A tryptophan exposed on a β-sheet marks this site on 30S ribosomal protein S6 from Phascolarctobacterium. Around it lie hydrophobic side chains, bordered by glutamates and lysines. The binder is a 119-residue nanobody, numbered sequentially rather than by an antibody scheme. All structures and binding effects here come from computational prediction, not measurement.

Target: MRKEYEMVFIVKPIEKKQFEVAIQKIENIITDNGDDIKVTERWGKKHIAYQINGFNEGLFAFIIFQAEDKTVKNLEKMINHTDEIIQNMIIRKEMESSKQLYRLK

Starting design: QVQLQESGGGLVQAGGSLRLSCAASGIISDLKVMAWYRQTPGKQRERIAIILNEGSTKYVDSVKGRFTISRDDAKNTMYLQMNSLIPEDTAVYYCNLLEIVGPTREEFWGRGTQVTVSS

Folding the sequences together gives this model.
Amino acid sequence: MRKEYEMVFIVKPIEKKQFEVAIQKIENIITDNGDDIKVTERWGKKHIAYQINGFNEGLFAFIIFQAEDKTVKNLEKMINHTDEIIQNMIIRKEMESSKQLYRLK
Amino acid sequence: QVQLQESGGGLVQAGGSLRLSCAASGIISDLKVMAWYRQTPGKQRERIAIILNEGSTKYVDSVKGRFTISRDDAKNTMYLQMNSLIPEDTAVYYCNLLEIVGPTREEFWGRGTQVTVSS
């Protein structure tokens, strides 16, 4: 069953080509599994409130996609082996009945 | 921490308009994505409009051309202008915020506001 996910990831700030390569790798994993990309937004270079791997800046991207859970596992595996991606944050959107109230994370 | 409060819901006749507001307090980052969801009884919550960090907007087909999402960053408030309302728009409307703070992501939901469109 496909679910909606939101993803933010951060690439080392030193090369814009590496940023685009990382976006393409992520999009390919989603599309190779037959899943659907809804939005890709490039936020570009932004400040990081706490240093990550010695960086206080990073190249940020945001993706909304619809995918099976196995696609998310494949993304996490690829990211673990991709040195230029210094952070990723993936969330599954909760789709609940009207009887369920706001939930804290 | 971040709190979201919807307002502006209510009862309106078909063909009418409403403007929903979502006031956010406690935001500490400039990196955020905001959205409106709605839910009818027995159905899954549906994202109907989103405003992205850089300001671009997207809508589901059922509201495109009738609803407009906007954001006032100085007031930390998001809006949904709803025009040409039809009974099928009757739902609880929720605001949603994704905030990026350093290496972390936080998601927040409002409590919801009821919109009822009578024929």

Initially, the binder's Leu31, Val33 and Ile100 gather around that tryptophan, Trp43, while CDR2 runs alongside target Glu41. Each variant is built on the incumbent, the best design so far, and compared with it.

N53R/K58E changes Asn53, which touches target Trp43 and makes a backbone hydrogen bond to Glu41, and Lys58, which rests on target Val39. All told, the variant is predicted to bind much more weakly. No reliable pose emerges; arginine may crowd the tryptophan, or the new glutamate may suit this partly acidic surface poorly.

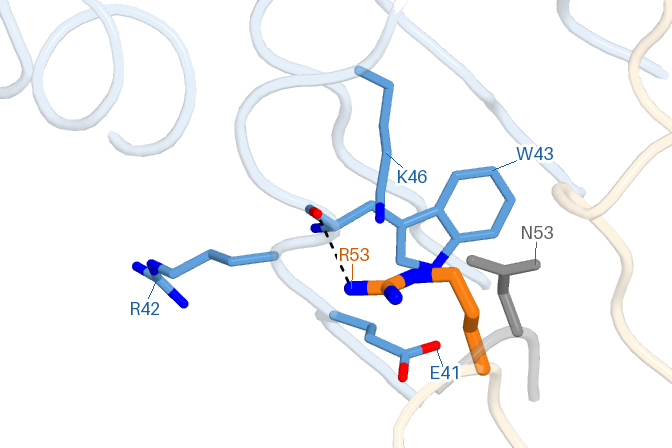
N53R near target Glu41 and Trp43, with the old side chain gray, the new one orange and target residues blue. The close-ups each come from a single predicted structure, whose polar contacts are dashed; the text goes by what most predictions agree on, which may be fewer bonds.

V33Y/R105I replaces Val33, against target Trp43 and Phe62, and Arg105, against target Met89 and Ile91. Versus the incumbent, this is probably a far weaker binder. Its placement is uncertain. Tyrosine may not fit beside two aromatic rings, though losing the arginine could also matter.

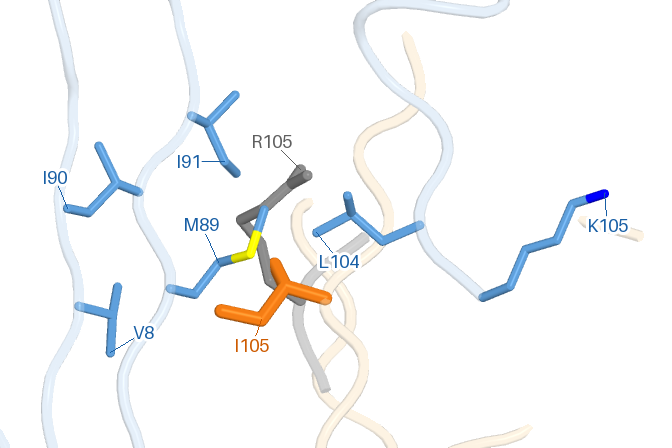
R105I with target Met89 and Ile91.

V33E/G55E alters the same valine and Gly55, which grazes target Glu41. The pair is predicted to bind much more loosely, with no settled arrangement. Both substitutions are plausible liabilities: one puts charge against aromatic rings, the other puts an acid near an acid.

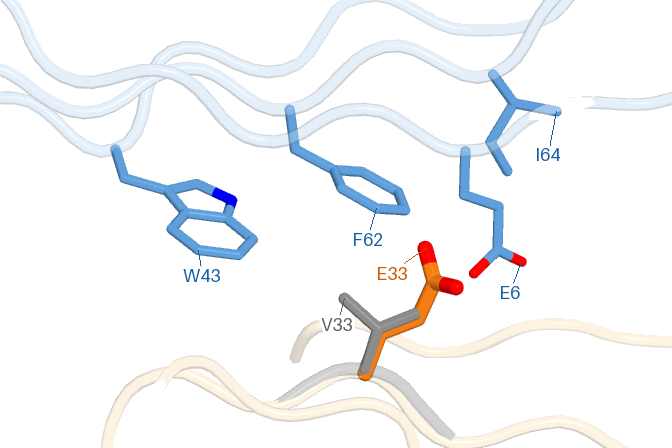
V33E overlaid on the incumbent's pose, with target Trp43 and Phe62.

E54Q/K58Y changes Lys58, on target Val39, and Glu54, which contacts target Glu41 and Trp43 and forms a salt bridge with Lys46. With these, the modelled complex seems more tightly bound, and the variant becomes the incumbent. The pose shifts: Gln54 keeps the Glu41 and Trp43 contacts without the salt bridge, and Tyr58 lies against target Lys38. Binder Gly55 and Ser56 gain backbone hydrogen bonds to Glu41, and binder Arg47 pairs with target Glu6. Removing a charge beside Glu41 may let CDR2 settle closer, but the two substitutions cannot be credited separately.

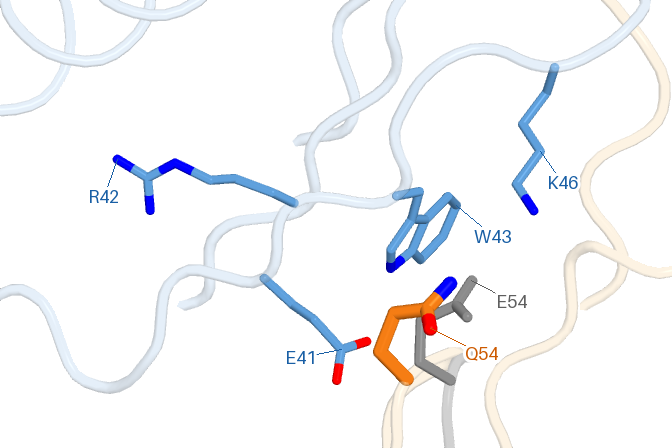
E54Q with target Glu41, Trp43 and Lys46.

L52N/T104S replaces Leu52, nestled against target Val39, Glu41 and Phe62, and Thr104, which brushes target Met89. All told, predicted binding is far weaker, and the nanobody finds no dependable position. Losing leucine's hydrophobic fit seems likelier to matter than trimming a marginal threonine.

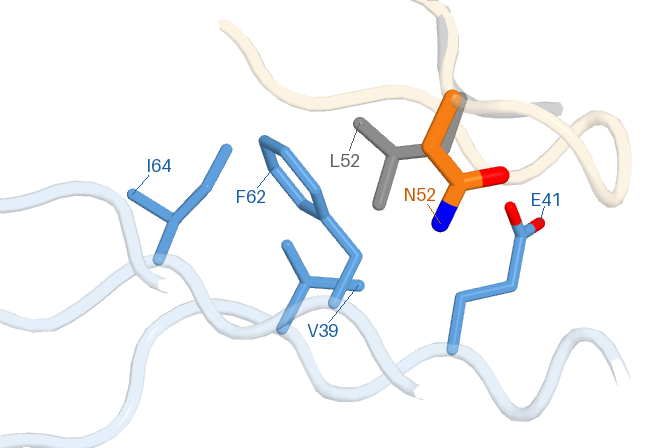
L52N overlaid on the incumbent's pose, with target Val39, Glu41 and Phe62.

L31W/P103E changes Leu31, which meets target Trp43, Lys46 and Phe60, and Pro103, which meets target Tyr50 and Gln87. Against the incumbent, it is expected to be a much weaker binder. The pose is unresolved, leaving tryptophan's bulk and glutamate's charge both suspect.

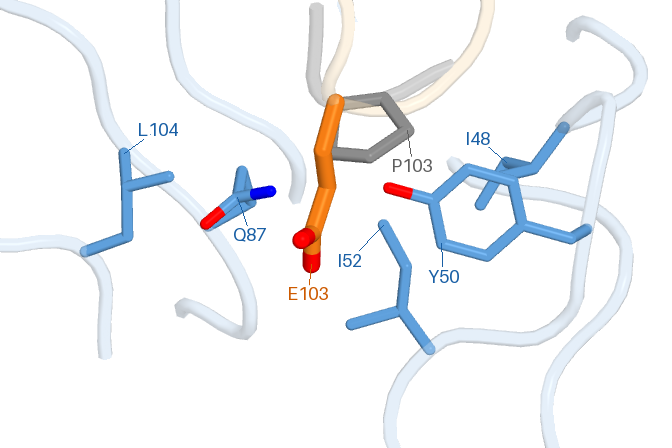
P103E overlaid on the incumbent's pose, with target Tyr50 and Gln87.

L52Y/P103F puts aromatic rings in place of Leu52, on target Val39 and Phe62, and Pro103, on target Tyr50 and Gln87. The prediction is much looser binding, without a trustworthy pose. Either ring may be too large for its space.

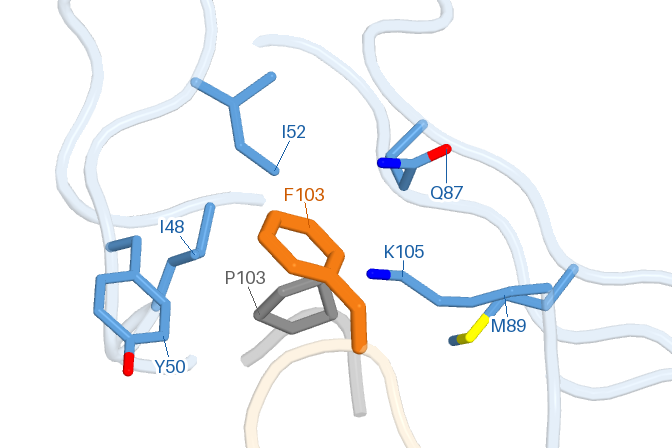
P103F with target Tyr50 and Gln87.

L52F/S56T changes that leucine along with Ser56, which hydrogen-bonds to target Glu41. With this pair, the computed complex seems far more loosely bound and has no clear geometry. Threonine keeps the hydroxyl, so phenylalanine is the likelier problem, suggesting that position 52 needs shape as well as hydrophobicity.

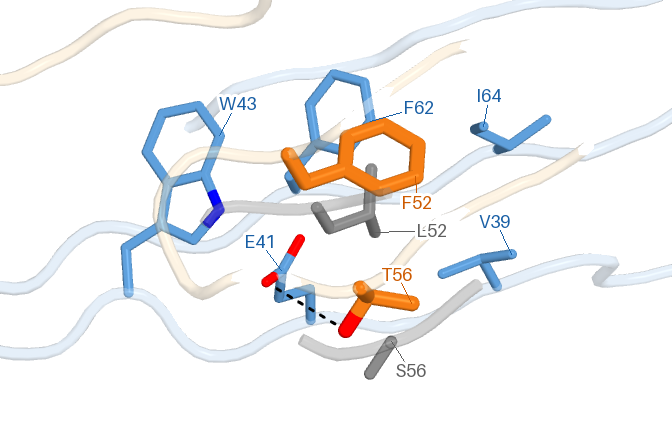
L52F/S56T with target Val39, Glu41 and Phe62.

N53D/G55N replaces two residues whose backbones hydrogen-bond to target Glu41; Asn53 also touches Trp43. Overall, the variant is predicted to bind much more weakly, and its docking is uncertain. Aspartate may repel Glu41, while replacing glycine may strain the turn.

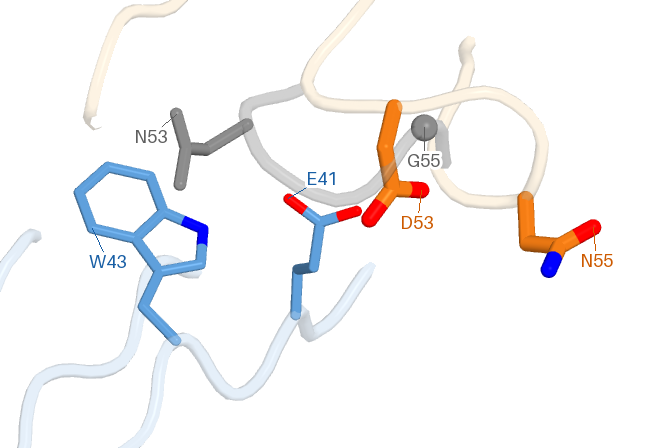
N53D/G55N overlaid on the incumbent's pose, with target Glu41 and Trp43.

L52N/G102S pairs the leucine substitution with one at Gly102, which skims target Ile10, Ile48, Ala49, Phe60 and Met89. Versus the incumbent, it is probably far weaker. Again no convincing pose forms. The shared L52N points toward lost hydrophobic packing, although serine could add crowding.

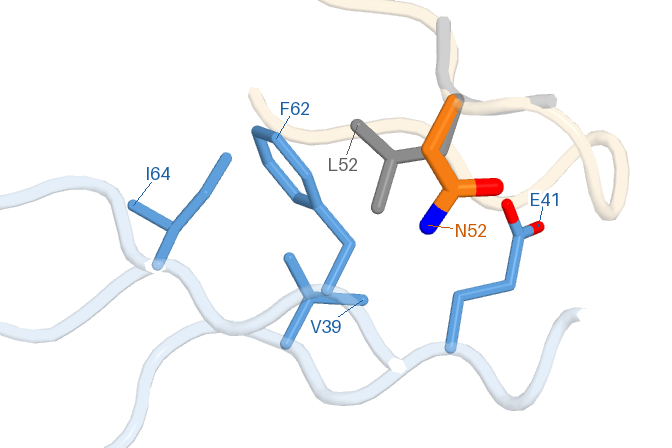
L52N overlaid on the incumbent's pose, with target Val39, Phe62 and Ile64.

L31V/S56T shortens Leu31, on target Trp43, Lys46 and Phe60, and branches Ser56, bonded to target Glu41. It is predicted to bind about as tightly as the incumbent, which stays. Val31 gives up only Phe60, while Thr56 keeps the hydrogen bonds and reaches target Val39. This tolerance strengthens the earlier suspicion of L52F.

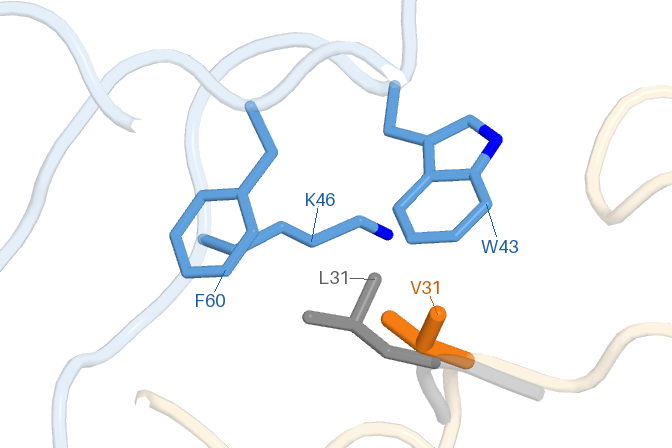
L31V with target Trp43, Lys46 and Phe60.

L31E/P103I changes the same leucine and Pro103, on target Tyr50 and Gln87. With these, the modelled complex seems just as tightly bound, so the incumbent remains. Glu31 trades the aromatic contacts for a salt bridge to target Lys46, which may compensate. Ile103 retains only Gln87, while binder Ile100 and Arg105 pick up target Phe62 and Met89, respectively.

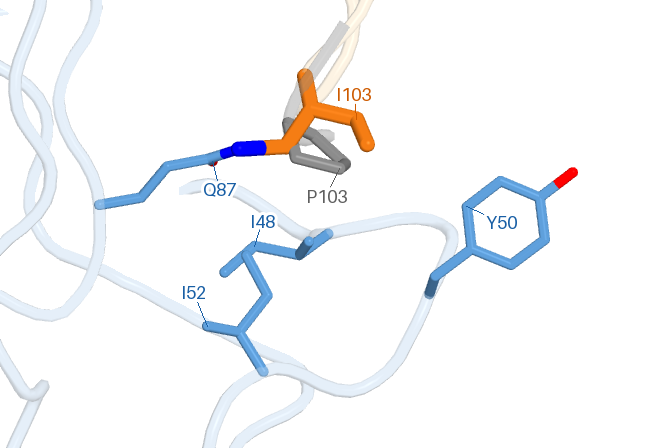
P103I with target Tyr50 and Gln87.

P103I/T104I replaces that proline and Thr104, at the fringe of target Met89. All told, predicted binding is about the same, and neither substitution is kept. Ile103 again touches Gln87, and Ile104 makes no lasting contact. Apparently neither the proline ring nor the threonine hydroxyl is essential.

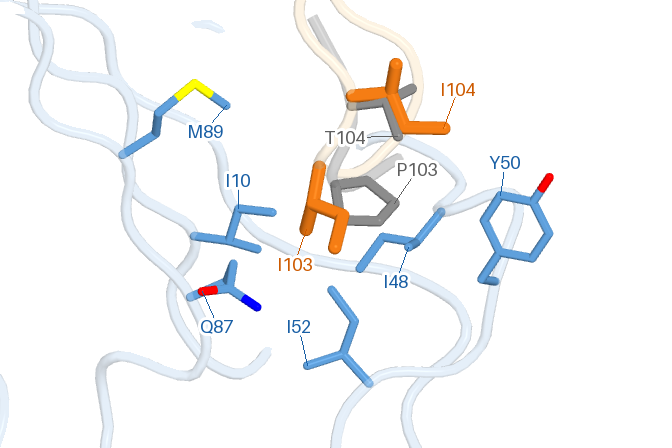
P103I/T104I with target Tyr50, Gln87 and Met89.

N53F/P103G changes Asn53, beside target Glu41 and Trp43, and Pro103, beside target Tyr50 and Gln87. Relative to the incumbent, it is expected to be the weaker binder. The nanobody docks differently, with Phe53 against target Glu6, Val8, Phe62, Met89 and Ile91, and the Gly103 backbone bonded to Gln87. The ring finds a hydrophobic patch, seemingly at the cost of a better arrangement along Glu41.

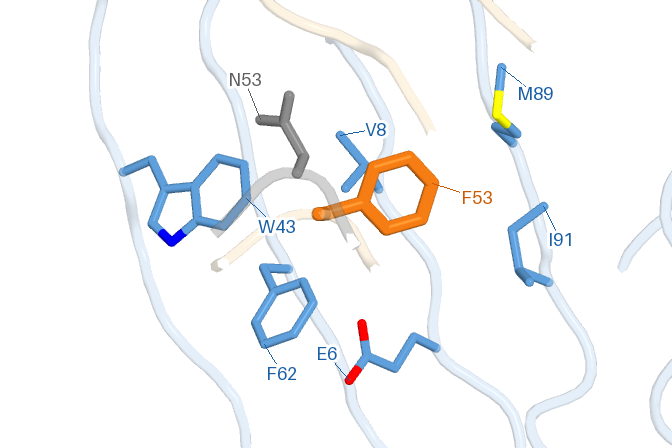
N53F with the old binder overlaid on the new pose, showing target Val8, Phe62, Met89 and Ile91.

N53M/R105Y replaces the same asparagine and Arg105, which now pairs with target Glu6 and lies on Ile91, near the like-charged Lys93. The variant is predicted to bind far more loosely, with no assured placement. The lost salt bridge could contribute, as could a longer side chain in the CDR2 turn.

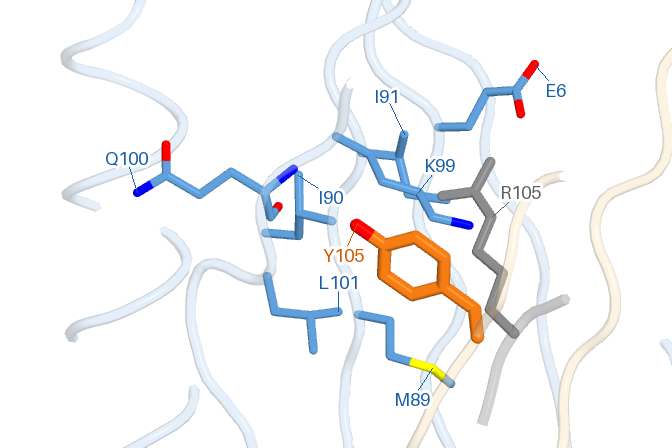
R105Y with target Glu6, Met89 and Ile91.

K32Y/E106T changes two residues that have no persistent target contact. With them, the computed complex seems more tightly bound, and this becomes the incumbent. Neither new side chain holds a contact either, though binder Arg105 gains target Met89. The contacts do not explain the improvement; an indirect effect on loop shape is possible.

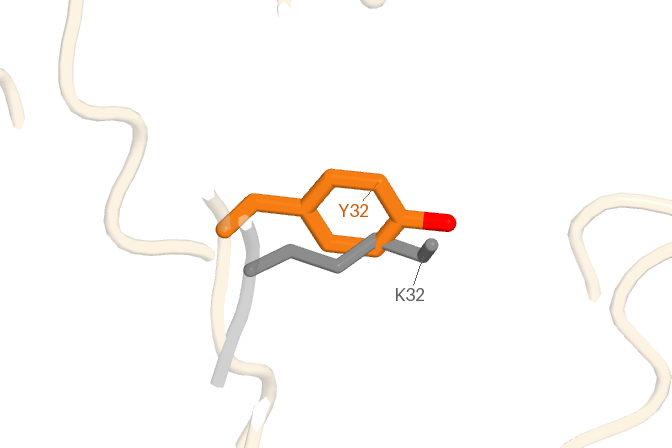
K32Y, with no target residue close enough to draw.

L31V/I100E alters Leu31, on target Trp43, Lys46 and Phe60, and Ile100, on target Val8 and Trp43. All told, it is predicted to bind much more weakly, and no stable pose is found. L31V was tolerated earlier, so a charge in isoleucine's hydrophobic seat is the likelier cause.

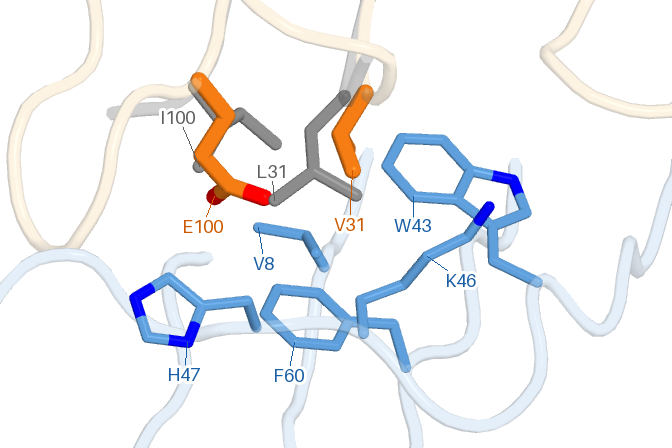
L31V/I100E overlaid on the incumbent's pose, with target Val8, Trp43 and Phe60.

The best design carries K32Y/E54Q/K58Y/E106T. It is predicted to bind far better than the start, with moderate confidence in the modelled interface.

Final design: QVQLQESGGGLVQAGGSLRLSCAASGIISDLYVMAWYRQTPGKQRERIAIILNQGSTYYVDSVKGRFTISRDDAKNTMYLQMNSLIPEDTAVYYCNLLEIVGPTRTEFWGRGTQVTVSS

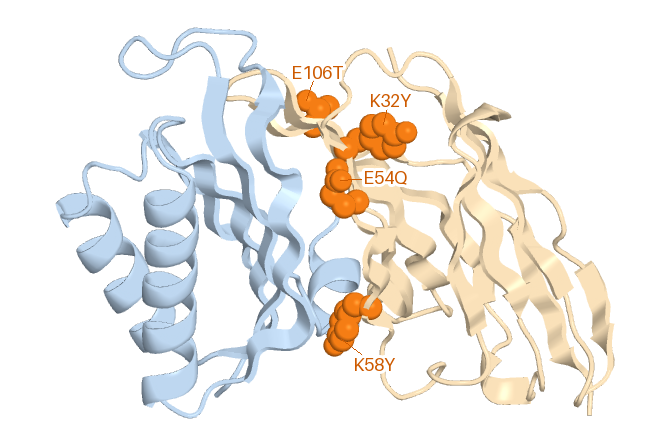
The final complex, with the target pale blue, the binder pale orange and side chains that differ from the start as orange spheres.

The predictions favor compact aliphatic side chains on the target's hydrophobic face: binder Val33 and Ile100 against Trp43, and Leu52 against Val39 and Phe62. They also favor a CDR2 turn of Asn53, neutral Gln54, Gly55 and serine or threonine at 56, hydrogen-bonding to target Glu41, with Tyr58 nearby on Lys38 and Ile64. Charges sit best at the rim, where binder Arg47 meets target Glu4 and Glu6, Arg105 meets Glu6, Asp30 meets Lys46 and Glu107 meets Lys93. Tyr32 and Thr106 are worth keeping together.

Binder position 31 accepts valine or glutamate, and 103 and 104 accept isoleucine. The predictions argue against aromatic or polar replacements at 52, bulk or charge at 33, an acid at 100, and replacing Asn53, Gly55 or Arg105. Since every substitution came in a pair, these preferences for single positions remain inferences.